User: The target is a HEAT repeat domain-containing protein from Rhodobacterales.

Target sequence: MQTHCPNCFDTIEADAMTCPACGCAVLFWGRALSETERLIHSLGHPDRAQRLKAVYALADLPQSEAALPLADLCFAAPGDVWQAVEVIRTLAAMPAVERVEVALARLALEHPAGPVQTLAAHALDAKFGGGDGW

Starting minibinder sequence: DRERLRRKLEPLERLVLEFMEWMLENDSFDLDDPKEMAEELIRYLGEAMGIDTDDEEFLDFKREFVEALYEAVDGADDREERAEAIREFIAERR

A model of the two together, with the target as the first chain:
Amino acid sequence: MQTHCPNCFDTIEADAMTCPACGCAVLFWGRALSETERLIHSLGHPDRAQRLKAVYALADLPQSEAALPLADLCFAAPGDVWQAVEVIRTLAAMPAVERVEVALARLALEHPAGPVQTLAAHALDAKFGGGDGW
Amino acid sequence: DRERLRRKLEPLERLVLEFMEWMLENDSFDLDDPKEMAEELIRYLGEAMGIDTDDEEFLDFKREFVEALYEAVDGADDREERAEAIREFIAERR
């Protein structure tokens, strides 16, 4: 039975005590990390469903330290616009602080897919706009 | 407030159509379940745009859009026919 290393995501036996690729102690990995830090780490998971699960969980833990890693996920897979929609929805749920504004602005200005840019711009305006839109 | 929500629903509909068109052009549209995909897309876009997705006017818009999409694809027998029906649907609602 096989699974993924929690640290490097390489394929390992499900009962492995140590990852043969990165050397982490599998059972003890992440015990010093916050839940937010573990979720941010999971944004690098090779399985798309696991990445999206982390995005959903970050929306329930609205800590802005995930904002820039979430934007980076969108740029790493620019053709995955569904993932980008989930990320922008998660960013919209976070506190209205500078790093969230930067994340949305980067997506609005730089994302290769036009509809993602448009959505990020709407989210940016809804969250950080000071008055009536232009 | 009803007027403000209606003003948000117009750009929301345009954006839904833009996403659907992009997904078709990039082979990422779920042609096997377009009704469910459209329903989730509308909800997530509305949330990202700061729309109250429990509001009755939003729910009425979502239902009407999804029902119209379902009717547009109802006669399509395969994925290519569904894709063409959806392209026509997008063009008509634009």

Every structure and every effect on binding discussed here is computed, not measured. What happens with M23Q and E40D in the binder?

Model: This mutant is expected to reduce affinity sharply. M23, on the binder's first helix, rests against target V81 and W82, and E40, on its second helix, also meets W82. Both new side chains only graze that tryptophan, and binder Y44 loses its hydrogen bond to target E86. Polar glutamine probably covers this greasy patch poorly, though either replacement could be responsible.

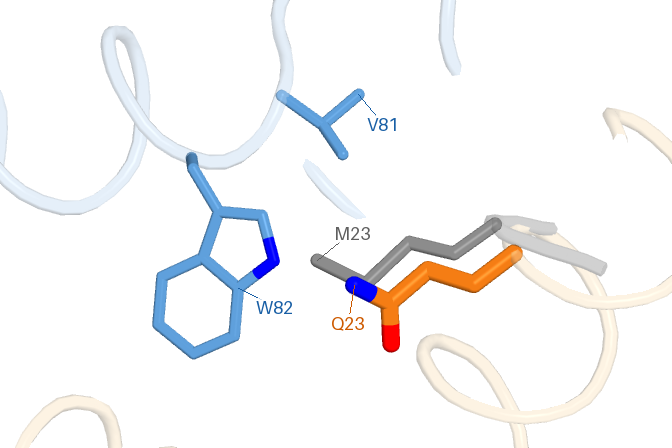
M23Q near target V81 and W82, with the old side chain gray, the new one orange and target residues blue. Each close-up shows one of several predicted models, with close polar atoms joined by dashes; the discussion ignores those that don't recur across predictions.

User: What about E18I with M23V?

Model: The pair comes out far behind the starting design in the prediction. Binder E18, on the first helix, only skims target P115 and T118, while M23 covers V81 and W82. The mutant has no reliable modelled placement, so there are no new contacts to explain the result. Valine may be too short for position 23.

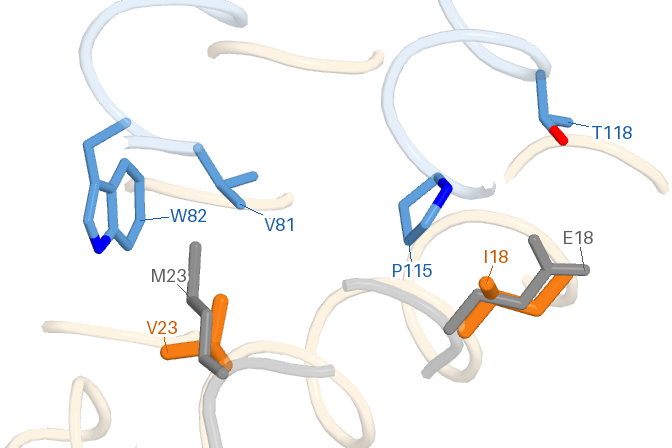
M23V and E18I with target V81, W82, P115 and T118.

User: And L15V with E40Q?

Model: The predicted effect is positive, making this the best design so far. On the binder's first helix, L15 touches target P115, T118 and L119, whereas the smaller valine keeps only L119. Q40 stays against target W82 without the glutamate's charge, and binder M49 now reaches L119 too. The helices may settle more comfortably, but neither replacement can take the credit alone.

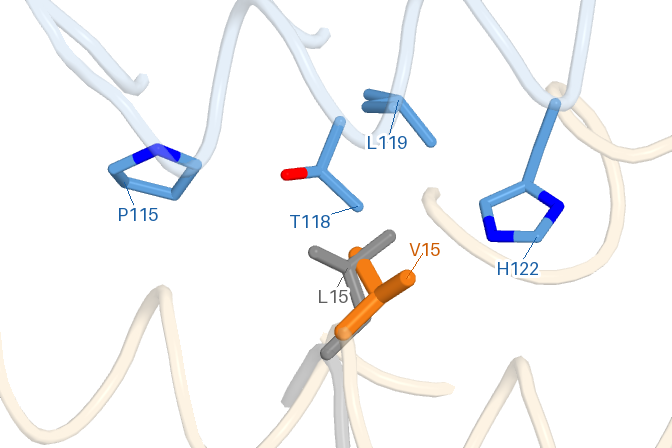
L15V beside target P115, T118, L119 and H122.

User: With those carried forward, what do L45Y and E47D do?

Model: They are predicted to weaken binding greatly. On the binder's second helix, L45 sits against target V85 and L119, and E47 forms a salt bridge with target R89. The mutant's position on the target is uncertain, so any reason is a guess, but tyrosine may be too bulky for the leucine's space.

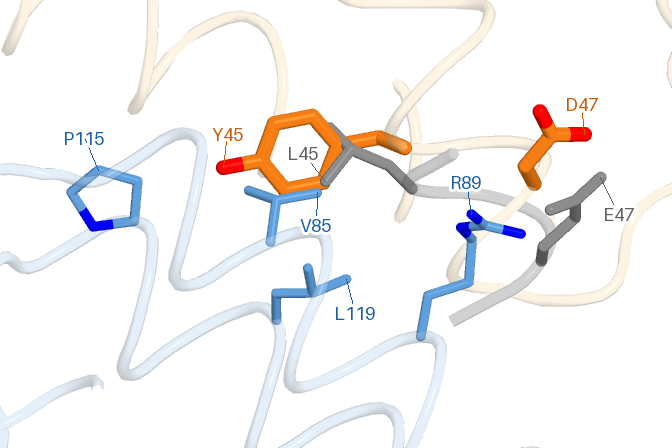
L45Y and E47D with target V85, R89, P115 and L119.

User: How does the binder take M49W and G50V?

Model: These are expected to hurt a great deal. At the end of the second helix, W49 touches target L119 and H122, just as methionine does. In the following loop, G50 brushes target A126, but valine makes no lasting contact. Binder V15 also loses target L119, and binder Y44 loses target R89. The larger ring may push the helices away, or the loop may need glycine's flexibility.

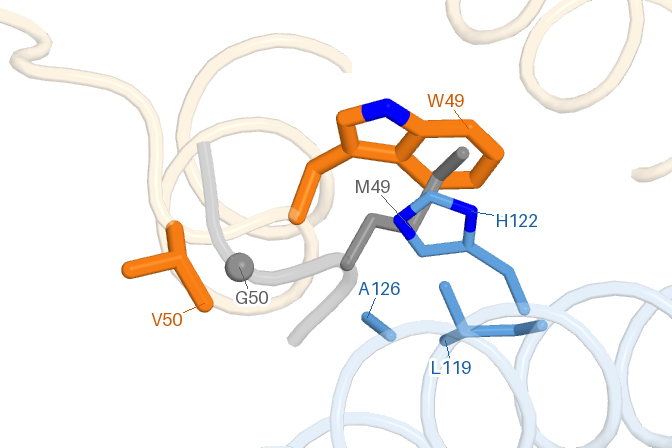
M49W and G50V near target L119, H122 and A126.

User: What if F19Y is combined with L41V?

Model: The predicted effect is strongly negative. F19, on the binder's first helix, nestles among target V81, V85, P115, V116 and L119, and tyrosine retains only V81 and P115. On the second helix, V41 gives up the leucine's contact with target W82. Binder V15 picks up target P115 and T118, but binder M23 and Q40 lose their contacts. A hydroxyl in a nonpolar pocket and a shortened neighbor could both contribute.

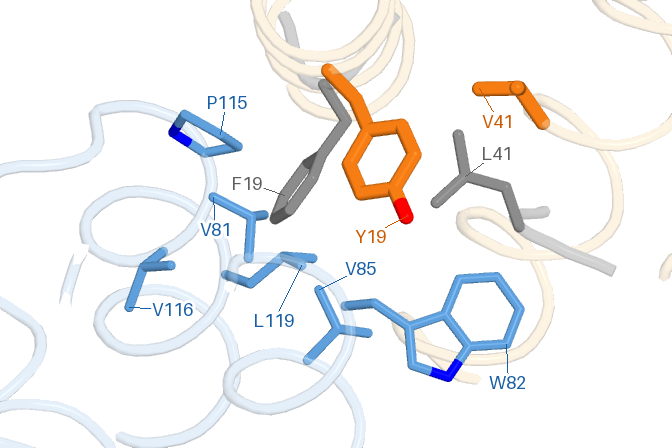
F19Y and L41V among target V81, W82, V85, P115, V116 and L119.

User: What comes of E18D and Y44V?

Model: Predicted affinity is about the same, so the best design so far stays. In that design, binder E18 touches target P115 and hydrogen-bonds to T118, while the shorter aspartate keeps only P115. Binder Y44 spreads over target W82, V85, E86 and R89, and valine keeps V85 and R89. Unless the effects cancel, neither that hydrogen bond nor the aromatic ring seems essential.

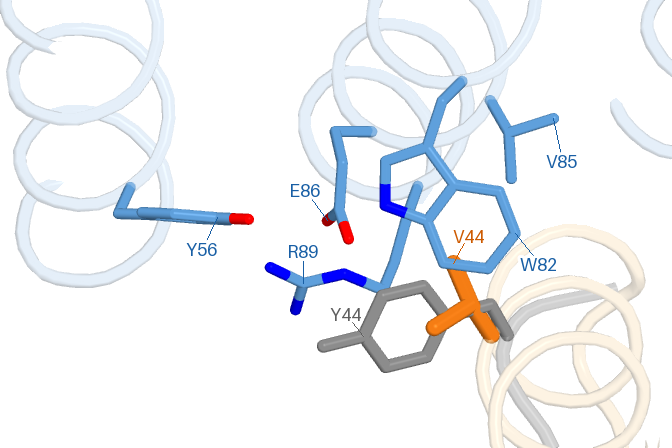
Y44V with target Y56, W82, V85, E86 and R89.

User: And L41I together with L45F?

Model: In the prediction, this mutant falls far behind. Binder L41 normally leans on target W82, and L45 on V85 and L119, but the mutant yields no trustworthy arrangement to compare. As with L45Y, an aromatic ring may crowd position 45. Isoleucine, branched near the backbone like valine, may also fit position 41 poorly.

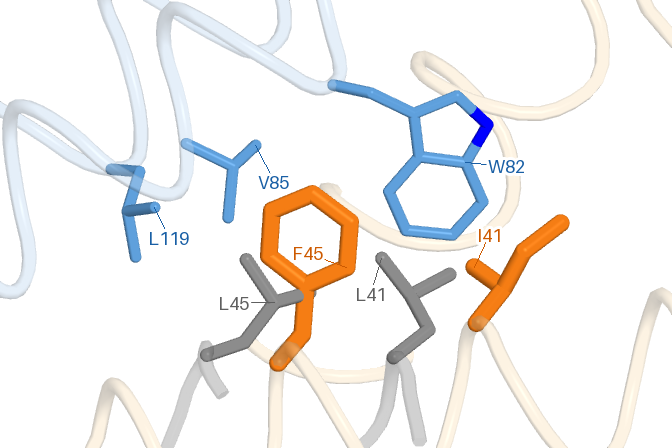
L45F and L41I near target W82, V85 and L119.

User: What is the effect of E18Q and M23P?

Model: Binding is predicted to weaken substantially. Binder Q18 preserves the glutamate's contacts with target P115 and T118, including the hydrogen bond. P23, however, loses methionine's hold on target V81 and W82. Proline also disrupts helical backbone hydrogen bonding, so it is the likelier cause.

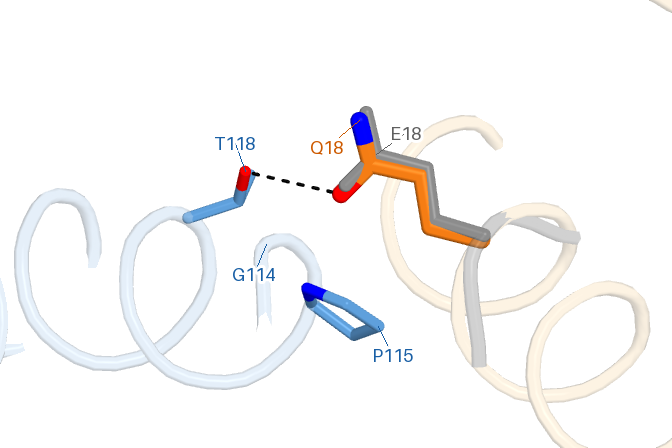
E18Q beside target G114, P115 and T118.

User: How about P11A with A48F?

Model: A large reduction in affinity is expected. On the binder's first helix, P11 touches target H122, while alanine meets target W134 instead. On the second, A48 sits against target I88 and L119, and phenylalanine adds R89 and W134. Binder R4 gains a salt bridge to target D132, but binder F19 loses target V116, and binder Y44 and E47 no longer lie against R89. The big ring may force a shifted fit that its added contacts cannot repay.

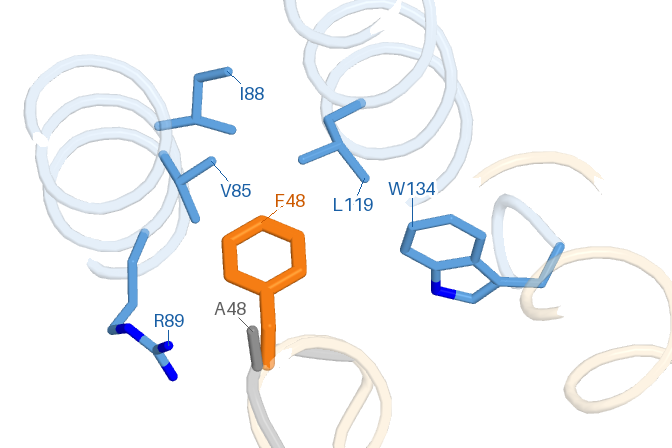
A48F with target V85, I88, R89, L119 and W134, with the old binder laid onto the new pose.

User: What do E18W and L41K do?

Model: They are expected to hurt, though less severely. Binder W18 adds target G114 to its neighbors P115 and T118, but loses the hydrogen bond. K41 still touches target W82, yet binder M23 comes away from V81 and W82, and binder V15 from target L119. Lysine may support the surrounding nonpolar packing less well than leucine, though the tryptophan could also disturb it.

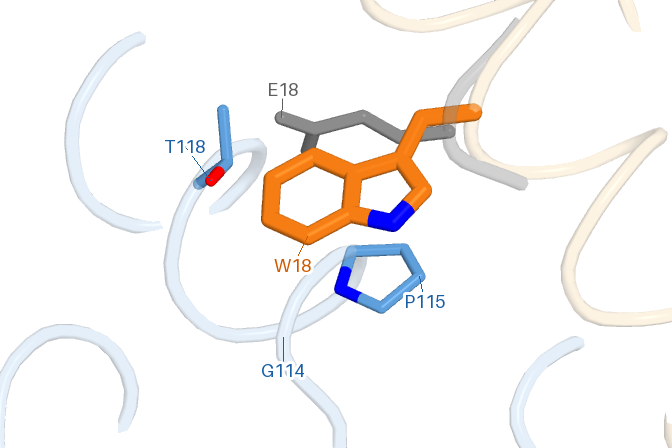
E18W with target G114, P115 and T118.

User: And W22E with M23L?

Model: The prediction is essentially unchanged, and the pair is not carried forward. W22, on the binder's first helix, covers target G79, V81, A113 and P115. Glutamate keeps V81 and P115, and binder N26 gains a hydrogen bond to the backbone of G79. L23 retains target V81 and W82, unlike glutamine or proline, suggesting that a fairly long nonpolar side chain is what matters there.

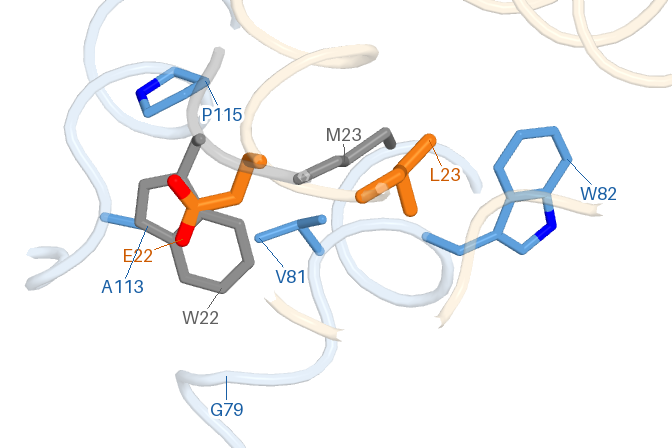
W22E and M23L with target G79, V81, W82, A113 and P115.

User: What happens with Y44S and L45I?

Model: This mutant is expected to enhance affinity and becomes the best design so far. Binder S44 trades tyrosine's broad contact with target W82, V85, E86 and R89 for a hydrogen bond to E86. I45 keeps the leucine's partners, target V85 and L119. A small polar group may suit the charged edge while a compact aliphatic one fills the nonpolar space, but their contributions cannot be separated.

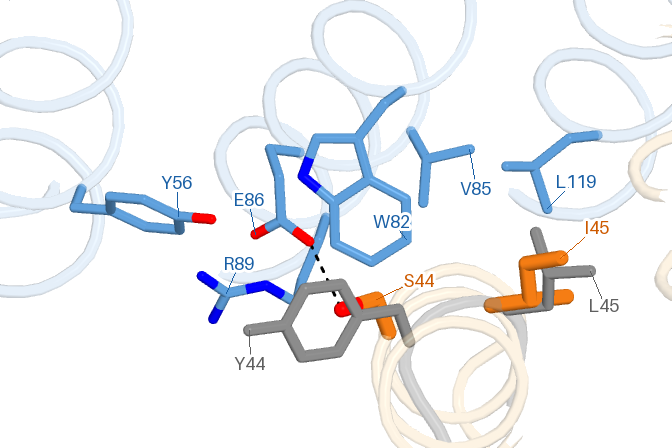
Y44S and L45I with target Y56, W82, V85, E86, R89 and L119.

User: Building on that, what about L41N and S44F?

Model: The predicted effect is negative. Binder F44 touches target Y56, W82, E86 and R89 but cannot form serine's hydrogen bond. N41 remains against W82, while binder M23 loses it, as also happens in the mutants with valine or lysine at 41. This hints that L41 helps position M23, although the phenylalanine may share the blame.

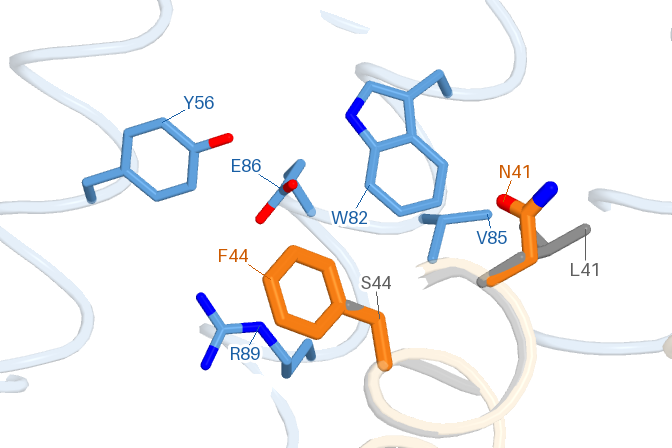
S44F and L41N with target Y56, W82, V85, E86 and R89.

User: How does W22E fare alongside Q40R?

Model: It is expected neither to help nor to hurt appreciably, so the best design so far stands. Binder E22 keeps target V81 but gives up tryptophan's contacts with A113 and P115. Binder N26 again bonds to the backbone of target G79, which may compensate, while binder E18 loses its bond to target T118. R40 lies against target W82 as glutamine does.

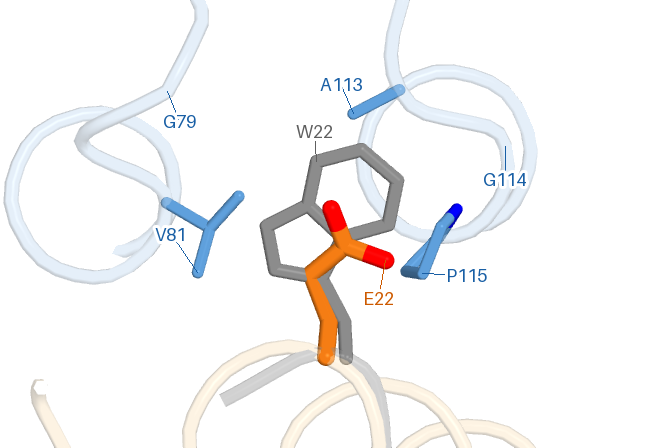
W22E near target G79, V81, A113, G114 and P115.

User: And Q40N with E47Q?

Model: The two designs come out about level in the prediction, so neither replacement is kept. Binder N40 still meets target W82. Q47 stays against target R89 but, being neutral, loses the salt bridge. That charge pair seems to add little, perhaps because it is exposed to water.

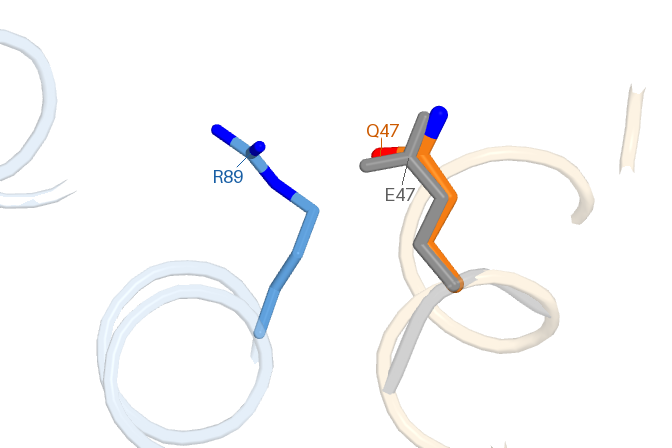
E47Q beside target R89.

User: Which design is best overall, and what does this target want from a binder?

Model: The best carries L15V, E40Q, Y44S and L45I. It comes out far ahead of the start in predicted binding, with a confidently modelled interface.

Final sequence: DRERLRRKLEPLERVVLEFMEWMLENDSFDLDDPKEMAEQLIRSIGEAMGIDTDDEEFLDFKREFVEALYEAVDGADDREERAEAIREFIAERR

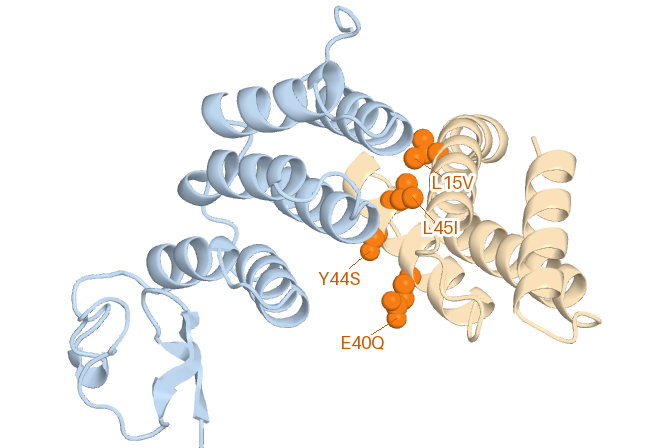
The final complex, with the target pale blue, the binder pale orange and side chains that differ from the start as orange spheres.

The predictions favor two helices presenting well-fitted nonpolar side chains to target V81, W82, V85, I88, P115, V116 and L119. Since every mutant pairs two replacements, the preferences at individual positions are inferences.

On the binder, the center appears to want phenylalanine at 19, methionine or leucine at 23, leucine at 41, and isoleucine or leucine at 45. Valine at 15, alanine at 48 and methionine at 49 complete the cover over target L119. At the edge, serine at 44 can hydrogen-bond to target E86. Positions 18, 22, 40 and 47 look more forgiving, each accepting some polar replacements with little predicted change.

The predictions argue against aromatic rings at 45, 48 and 49, a hydroxyl at 19, short or polar residues at 23, and replacing L41. Changing P11 or G50 also warrants caution. Overall, they favor an undisturbed nonpolar core over bigger side chains that merely touch more of the target.